Q: The target is an HTH arsR-type domain-containing protein from Microbacterium sp. TPD7012, possibly just one domain of it: MTTTRDQGPESSQLAVYFEPRVSSPTMSKHAVSQPNEDRGREGKLQLELSEIVQTLGIPLLRLRILMAVRNAPYSTGTELMRHVECCRSALHNHLRILEAGGFVVHDVRHVDWSDKPVRVYAAISERCEDAAWALFDAVAGE

The starting design is a 65-residue minibinder: SKEAAYIIAFYVLHVLAPEAMDKILNGLSEDDPSLSPRNRRRVKAFKEAYSRLRPLFEEFLRRNQ

Predicted starting complex, target first:
Amino acid sequence: MTTTRDQGPESSQLAVYFEPRVSSPTMSKHAVSQPNEDRGREGKLQLELSEIVQTLGIPLLRLRILMAVRNAPYSTGTELMRHVECCRSALHNHLRILEAGGFVVHDVRHVDWSDKPVRVYAAISERCEDAAWALFDAVAGE
Amino acid sequence: SKEAAYIIAFYVLHVLAPEAMDKILNGLSEDDPSLSPRNRRRVKAFKEAYSRLRPLFEEFLRRNQ
Repeated sequence: MTTTRDQGPESSQLAVYFEPRVSSPTMSKHAVSQPNEDRGREGKLQLELSEIVQTLGIPLLRLRILMAVRNAPYSTGTELMRHVECCRSALHNHLRILEAGGFVVHDVRHVDWSDKPVRVYAAISERCEDAAWALFDAVAGE
Repeated sequence: SKEAAYIIAFYVLHVLAPEAMDKILNGLSEDDPSLSPRNRRRVKAFKEAYSRLRPLFEEFLRRNQ
């Protein structure tokens, strides 16, 4: 009988370290989250939730990438790969989706350690917070 | 299930709005005069759901760290 339940310390931003199931829902990678011309309060809420779900896709890896960008602004793709432990193609695919959703932007910067400009990423905090609350509002019936 | 939906919503708040979530967990009152009416309802709804589901959410976090 296992009696030990580790209620480890308060979850921190570094707690994104986990073994994700990368079985995203089979969300078409080309799915356009464009809502129909739904109007009204209920229709608008459903469209916002659907857009959030499709943008984030339930793959935990995408959420871990977004958390890494939020926790380490202006990280390069290489740094993000190491924080999240994913391959470059997976990282680029998720970052593309996050940029299309408005959650992440990139900039190009010159740094001392590279002859070429490097791409760095930052999260759009207001967009992230709005999306999280929109999902909560939908679940709570608000 | 409704509980599963709340757990997902809590996790998304944990990831995307941790500062706001921490404020509420550390005692932000829904009566705080700086809160808009909409935010007042959110804080109240959050506290009610979280107090009920906290053990399930904390278990989810442990399994998905």

How does it sit on the target?

A: All structures and binding effects here are predictions from modelled interfaces, not measurements. The binder has three helices. The first lays Tyr6, Ala9, Val12, Leu13 and Leu16 along a mostly hydrophobic target surface that includes Ala132, Trp133, Leu135, Phe136 and Val139, while its Tyr11 and Val15 reach the target's Leu63 and Met67. The binder's Ile24, in the second helix, and Phe46, in the third, also rest on Trp133. Around the edge, its Glu19, Arg41 and Arg42 form salt bridges with the target's Arg70, Glu142 and Asp137, respectively.

Q: What does Val15Ala do?

A: The modelled interaction gets stronger. In the first helix, Val15 lies against the target's Met67, with a backbone hydrogen bond to Arg70. Alanine gives up that bond but touches both Met67 and Leu63 as the binder repositions. The smaller side chain may let the helix settle differently in this setting. This variant becomes the parent sequence, the best so far and the basis for comparison.

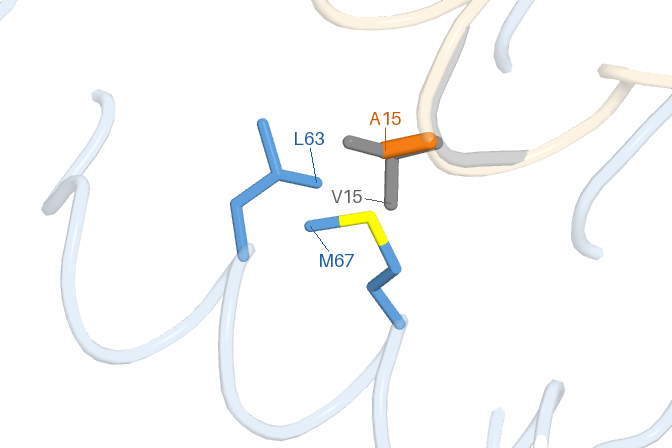
Val15Ala beside the target's Leu63 and Met67, with the old binder overlaid on the new pose, the old side chain gray, the new one orange and target residues blue. Dashes in these pictures mark polar contacts in a single prediction; the text follows the consensus of the predictions, so the two can differ.

Q: What about Ala20Leu + Arg38Glu + Asn39Asp + Ala45Arg?

A: This variant is far less likely to bind, by the model. In the third helix, Arg38 pairs with the target's Asp6, Glu10 and Asp137, whereas neither Glu38 nor Asp39 holds a steady contact. Leu20 and Arg45 keep their predecessors' contacts with the target's Trp133 and Phe136, but the binder's Leu13 loses both rings. Placing acids near an acidic patch plausibly contributes, though no single change is isolated.

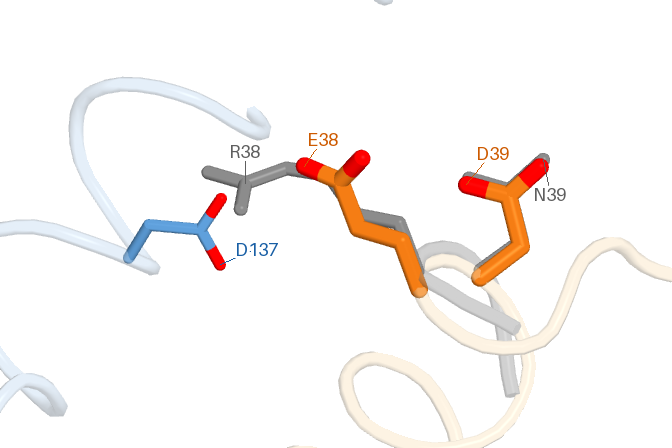
Arg38Glu and Asn39Asp with the target's Asp137, the old binder overlaid on the new pose.

Q: And Lys2Asn + Ile24Thr + Arg42His?

A: These are expected to hurt. The binder's Arg42 lies on the target's Trp133, bridges to Asp6 and Asp137, and hydrogen-bonds to Ser11. Shorter, mostly uncharged histidine only grazes Asp137, which may explain the loss. Thr24 still meets Trp133, and position 2 stays marginal.

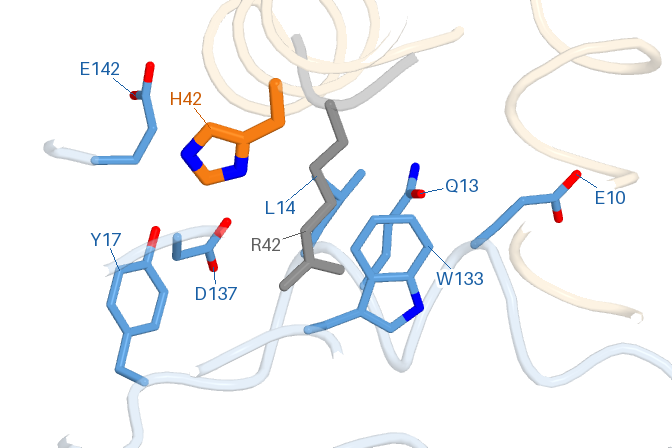
Arg42His among target residues including Glu10, Trp133 and Asp137.

Q: How does Ala45Lys fare alone?

A: Predicted binding is about the same. In the third helix, lysine keeps alanine's contact with the target's Phe136 and adds Ala140. There seems to be room for a long side chain but no reward, so the parent sequence keeps alanine.

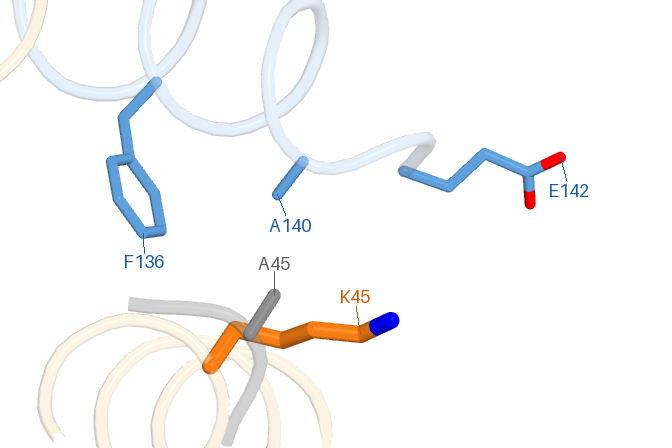
Ala45Lys near the target's Phe136, Ala140 and Glu142.

Q: What happens with Ser36Leu + Arg38Trp + Arg42Glu?

A: The modelled interaction gets much weaker, and the binder has no reliable placement, so its new contacts are unknown. Ser36, in a loop, only brushes the target's Glu10, but both lost arginines pair with target acids. Glutamate at 42 would face Asp6 and Asp137, making repulsion a reasonable suspect.

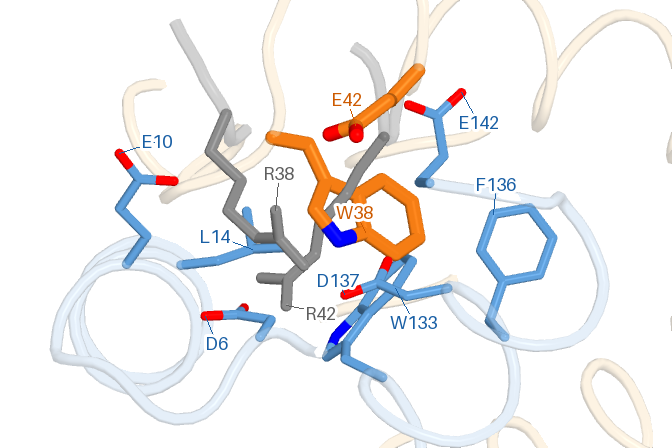
Arg42Glu and Arg38Trp, overlaid on the earlier design's pose, near the target's Asp6, Glu10 and Asp137.

Q: And Ala4Asn + Ile8Ser + Ile24Leu + Arg38Phe?

A: By the model, the likelihood of binding hardly moves. Asn4 loosens contact with the target's Ile52, Ser8 trades Val53 for Leu56, and Leu24 adds Phe18 to Trp133. Phe38 also meets the target's Phe18, while the binder's Phe60 gains Leu47 and Ile52. Arg38's salt bridges are evidently dispensable here, perhaps offset by the new packing. The changes are not kept.

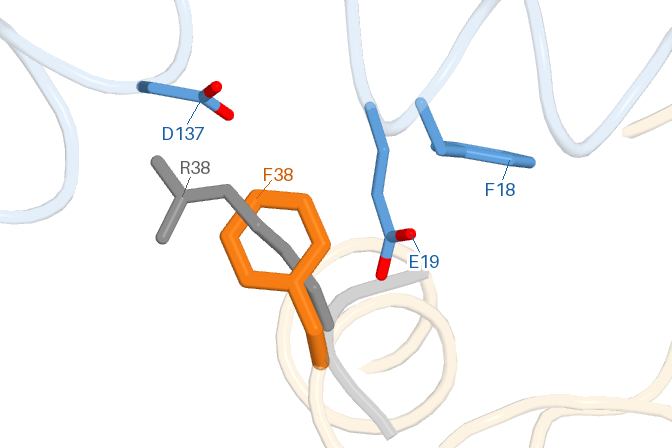
Arg38Phe with the target's Phe18, Glu19 and Asp137, the old binder overlaid on the new pose.

Q: What does Asp22Phe do?

A: It is expected neither to help nor to hurt. Neither side chain at this second-helix position holds on to the target. The binder shifts and its Arg42 and Phe46 gain packing, without enough benefit to replace the parent sequence.

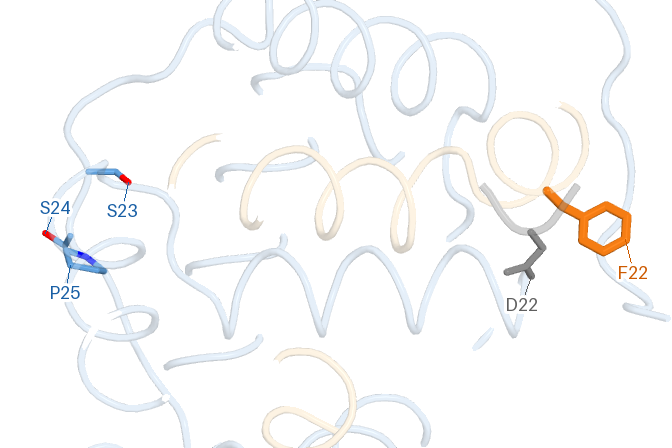
Asp22Phe with the target's Ser23, Ser24 and Pro25.

Q: How about Val12Ala + His14Phe + Glu19His + Leu56Ala?

A: The modelled interaction weakens. Ala12 scarcely reaches the target's Ala132 and Leu135, which valine covers. His19 loses glutamate's salt bridge to Arg70, and the binder's Ala56 loses leucine's packing against the target's Leu45 and Leu49. Position 14 has no steady partner either way. Trimming two hydrophobic contacts probably costs something, but the effects cannot be separated.

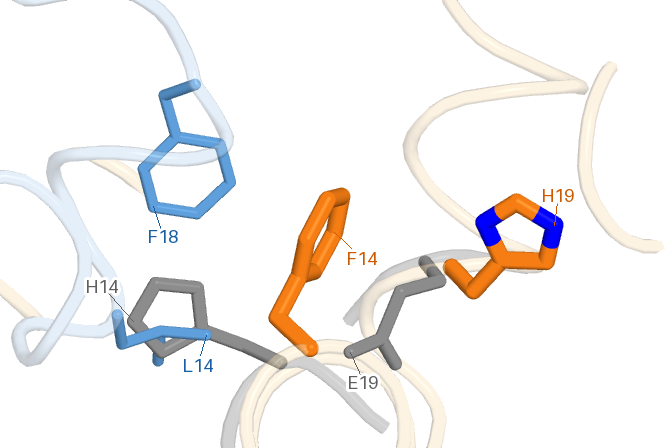
Glu19His and His14Phe with the target's Leu14 and Phe18, the old binder overlaid on the new pose.

Q: And Leu13Tyr + Pro18Trp + Asn39Trp + Arg41His?

A: Binding becomes much less likely, by the model, which finds no convincing arrangement. In the parent sequence, Leu13 fits against the target's Ala132, Trp133 and Phe136, Pro18 rests on Arg70, Asn39 skims Glu10, and Arg41 pairs with Glu142. Bulky rings might crowd these sites, and the salt bridge is probably forfeited.

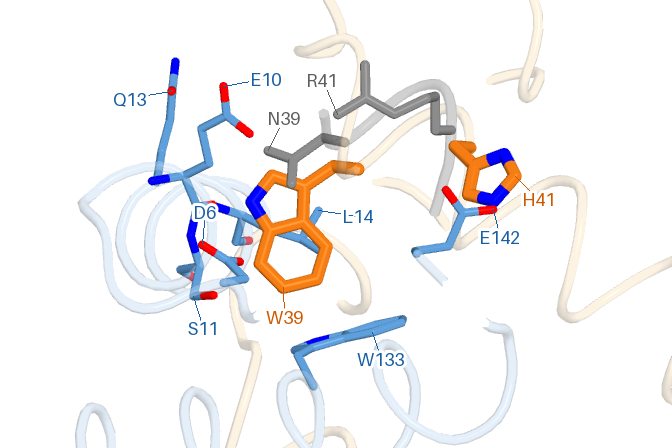
Asn39Trp and Arg41His, overlaid on the earlier design's pose, near the target's Glu10, Trp133 and Glu142.

Q: What comes of Ala5Lys + Ile8Gly + Arg40Gln?

A: Together they are expected to help. Where Ala5 meets just the target's Val139, lysine also stretches along Thr55 and Leu56 and forms a salt bridge with Glu142. Gly8 gives up isoleucine's contact with Val53, and position 40 stays free. As the binder shifts, its Ile7 gains the target's Ile52, and its Tyr11 exchanges Leu60 for Leu49 and Met67. Lysine's reach and the space freed at 8 may work together. This becomes the parent sequence.

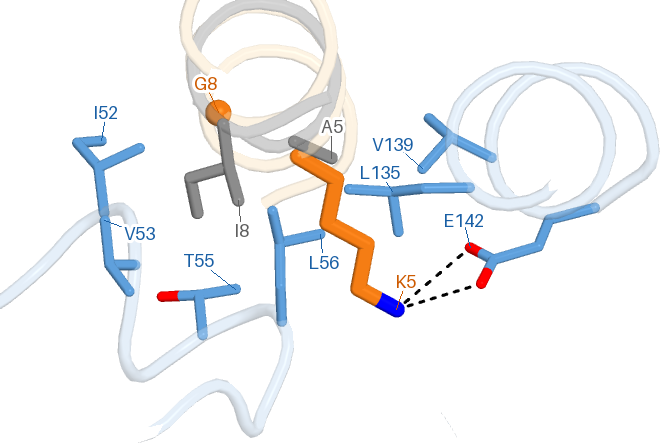
Ala5Lys and Ile8Gly among target residues including Ile52, Leu56, Val139 and Glu142.

Q: What about Ala9Lys + Phe46Val + Arg62Ser + Asn64Gln?

A: These are expected to hurt badly, and no dependable pose emerges. The binder's Ala9 sits against the target's Phe136, where a long, charged side chain may not fit, and valine would likely cover less of Trp133 and Phe136 than Phe46 does. Arg62 and Asn64 have little or no contact to lose.

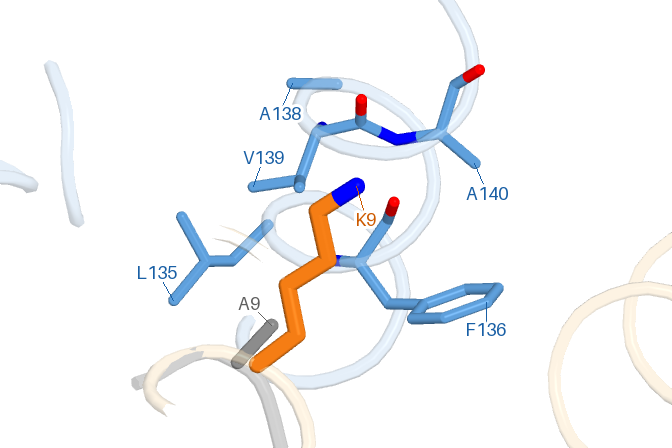
Ala9Lys, overlaid on the earlier design's pose, beside the target's Leu135, Phe136 and Val139.

Q: And Lys5Ala + Gly8Ile + His14Tyr + Ala45Leu?

A: This one is less likely to bind, by the model. Ala5 retains only the target's Val139, while Ile8 meets Ile52 and Val53. Tyr14 gains Met67 and Leu45 stays on the target's Phe136, but the binder's Ile7 and Tyr11 lose Ile52 and Leu49. Reverting positions 5 and 8 undoes those earlier gains, supporting the idea that this pair matters.

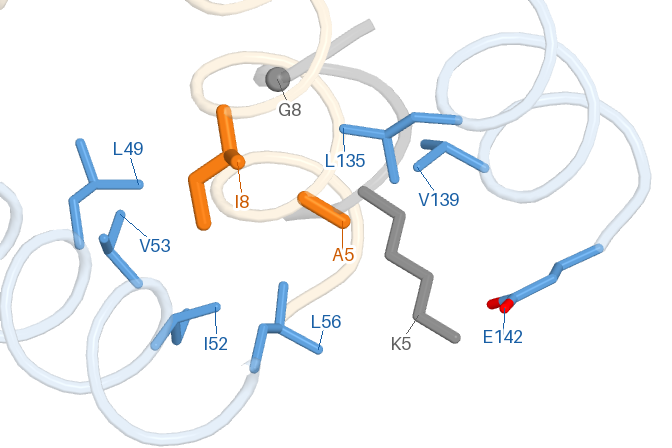
Lys5Ala and Gly8Ile with the target's Ile52, Val53, Val139 and Glu142.

Q: How does Leu13Ile + Leu16Phe + Ala45Met fare?

A: The modelled interaction is far weaker. Ile13 keeps leucine's partners, and Met45 adds the target's Ala140. Phe16 adds Leu63 and Ala132 but loses the backbone hydrogen bond to Arg70. Meanwhile the binder's Lys5 leaves the target's Thr55 and Leu56, and its Ile7 leaves Ile52. Extra bulk may displace the first helix, though the contacts do not fully explain so large a drop.

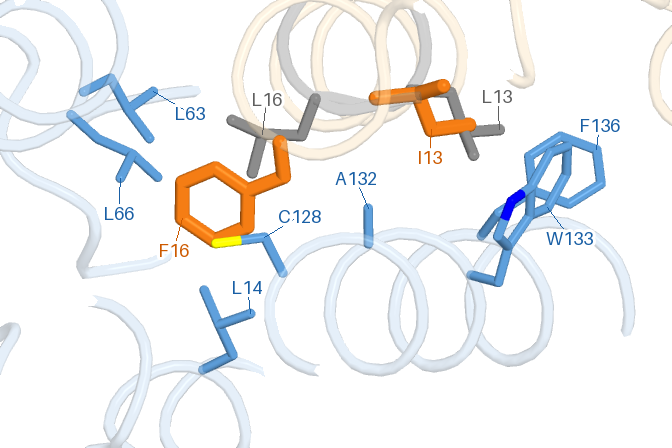
Leu16Phe and Leu13Ile near the target's Leu63, Leu66, Ala132 and Trp133.

Q: What about Leu13Met + Ala15Val + Met21Phe + Asp22Asn?

A: The variant is more likely to bind, by the model, and becomes the parent sequence. Met13 keeps the target's Ala132 and Trp133 but releases Phe136, which the binder's Ala49 now touches. Val15 meets Met67 as alanine does, so alanine's earlier advantage may depend on context. Phe21 and Asn22 have no steady partners. The binder's Glu19 no longer lies near the target's Glu129, possibly easing repulsion, but the contacts offer no clear cause.

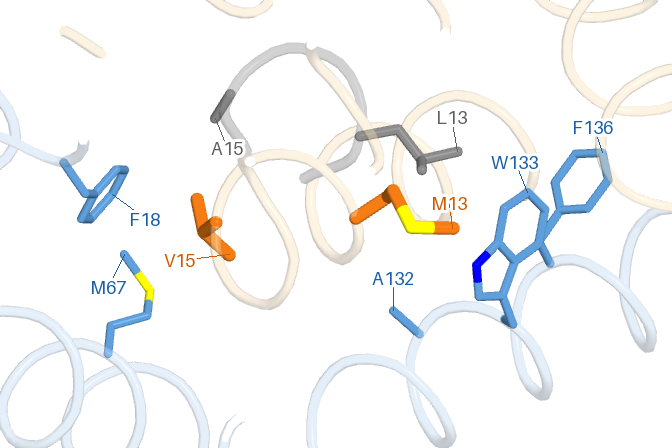
Leu13Met and Ala15Val with the target's Met67, Ala132, Trp133 and Phe136.

Q: And Glu19Phe + Arg63Gln + Asn64His?

A: The modelled interaction weakens sharply. At the end of the third helix, Gln63 loses arginine's packing on the target's Leu47. His64 still touches Glu48 and Leu49 but lacks asparagine's hydrogen bonds to the backbone of Leu47 and Leu49. Position 19 has no steady contact before or after, so a loosened helix end is a plausible cause.

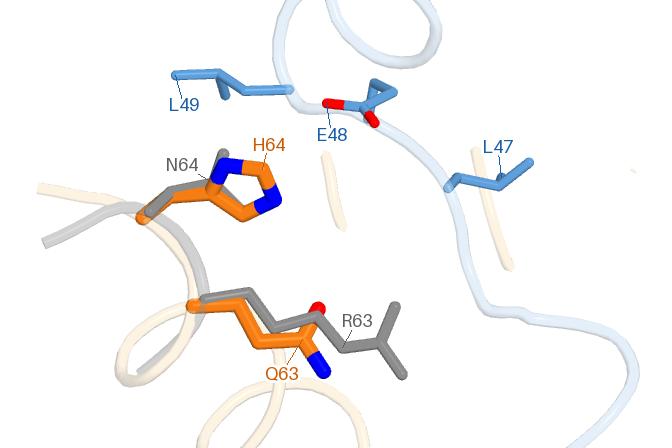
Asn64His and Arg63Gln beside the target's Leu47, Glu48 and Leu49, the old binder overlaid on the new pose.

Q: What does Lys5Ala + Tyr11His + Val15Leu + Glu19Asp do?

A: It is expected to hurt greatly. Ala5 loses the target's Leu56, and His11 gives up tyrosine's packing on Leu49 and Leu63. Leu15 keeps Met67 and gains a backbone hydrogen bond to Arg70, while Asp19 remains unengaged. The binder's Ile7 also leaves Ile52, suggesting that the first helix loses hydrophobic support.

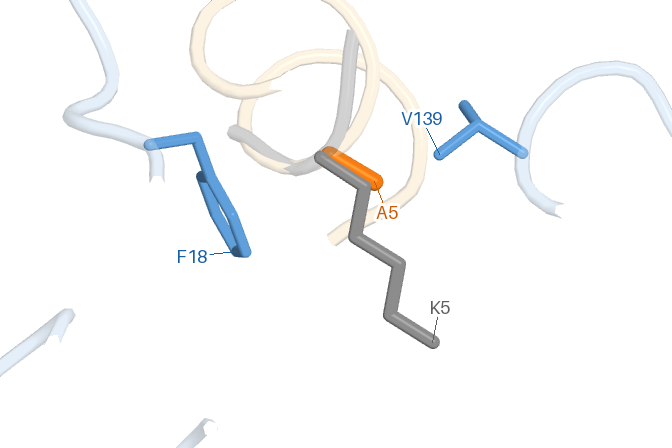
Lys5Ala with the target's Phe18 and Val139, the old binder overlaid on the new pose.

Q: Which design is best overall?

A: The one carrying Ala5Lys + Ile8Gly + Leu13Met + Met21Phe + Asp22Asn + Arg40Gln, with position 15 back at valine. Its modelled interface is confident, and it is predicted to be far more likely to bind than the start.

Its sequence is: SKEAKYIGAFYVMHVLAPEAFNKILNGLSEDDPSLSPRNQRRVKAFKEAYSRLRPLFEEFLRRNQ

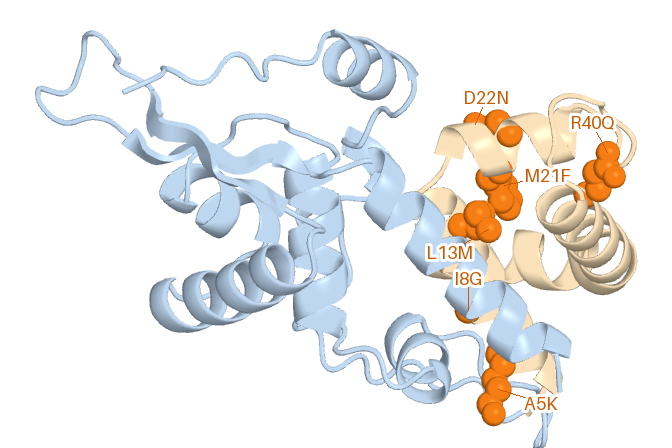
The whole final complex, with the target pale blue, the binder pale orange and side chains that differ from the start as orange spheres.

Q: What does this target want from a binder?

A: The predictions favor broad hydrophobic coverage, although most evidence comes from combined changes. In the binder's first helix, that means Tyr6 and a small Ala9 on the target's Phe136, Val12 on Ala132 and Leu135, and leucine or methionine at 13 against Trp133. Tyr11, Leu16 and alanine or valine at 15 cover the target's Leu63, Leu66 and Met67. Lysine at 5 with glycine at 8 is favored, perhaps for packing, since lysine's salt bridge does not persist in the final model.

In the binder's third helix, they favor aromatic Phe46 on the target's Trp133 and Phe136, and positive Arg42 beside Asp137. Leu56, Phe60 and Arg63 pack around the target's Leu47, while Asn64 hydrogen-bonds to its backbone.

The predictions argue against combinations that put acids at binder positions 38 or 42, rings at 13 or 16, or lysine at 9, and those that shrink 11, 12, 46 or 56. Extra bulk at 22 or 45 brings no predicted gain on its own.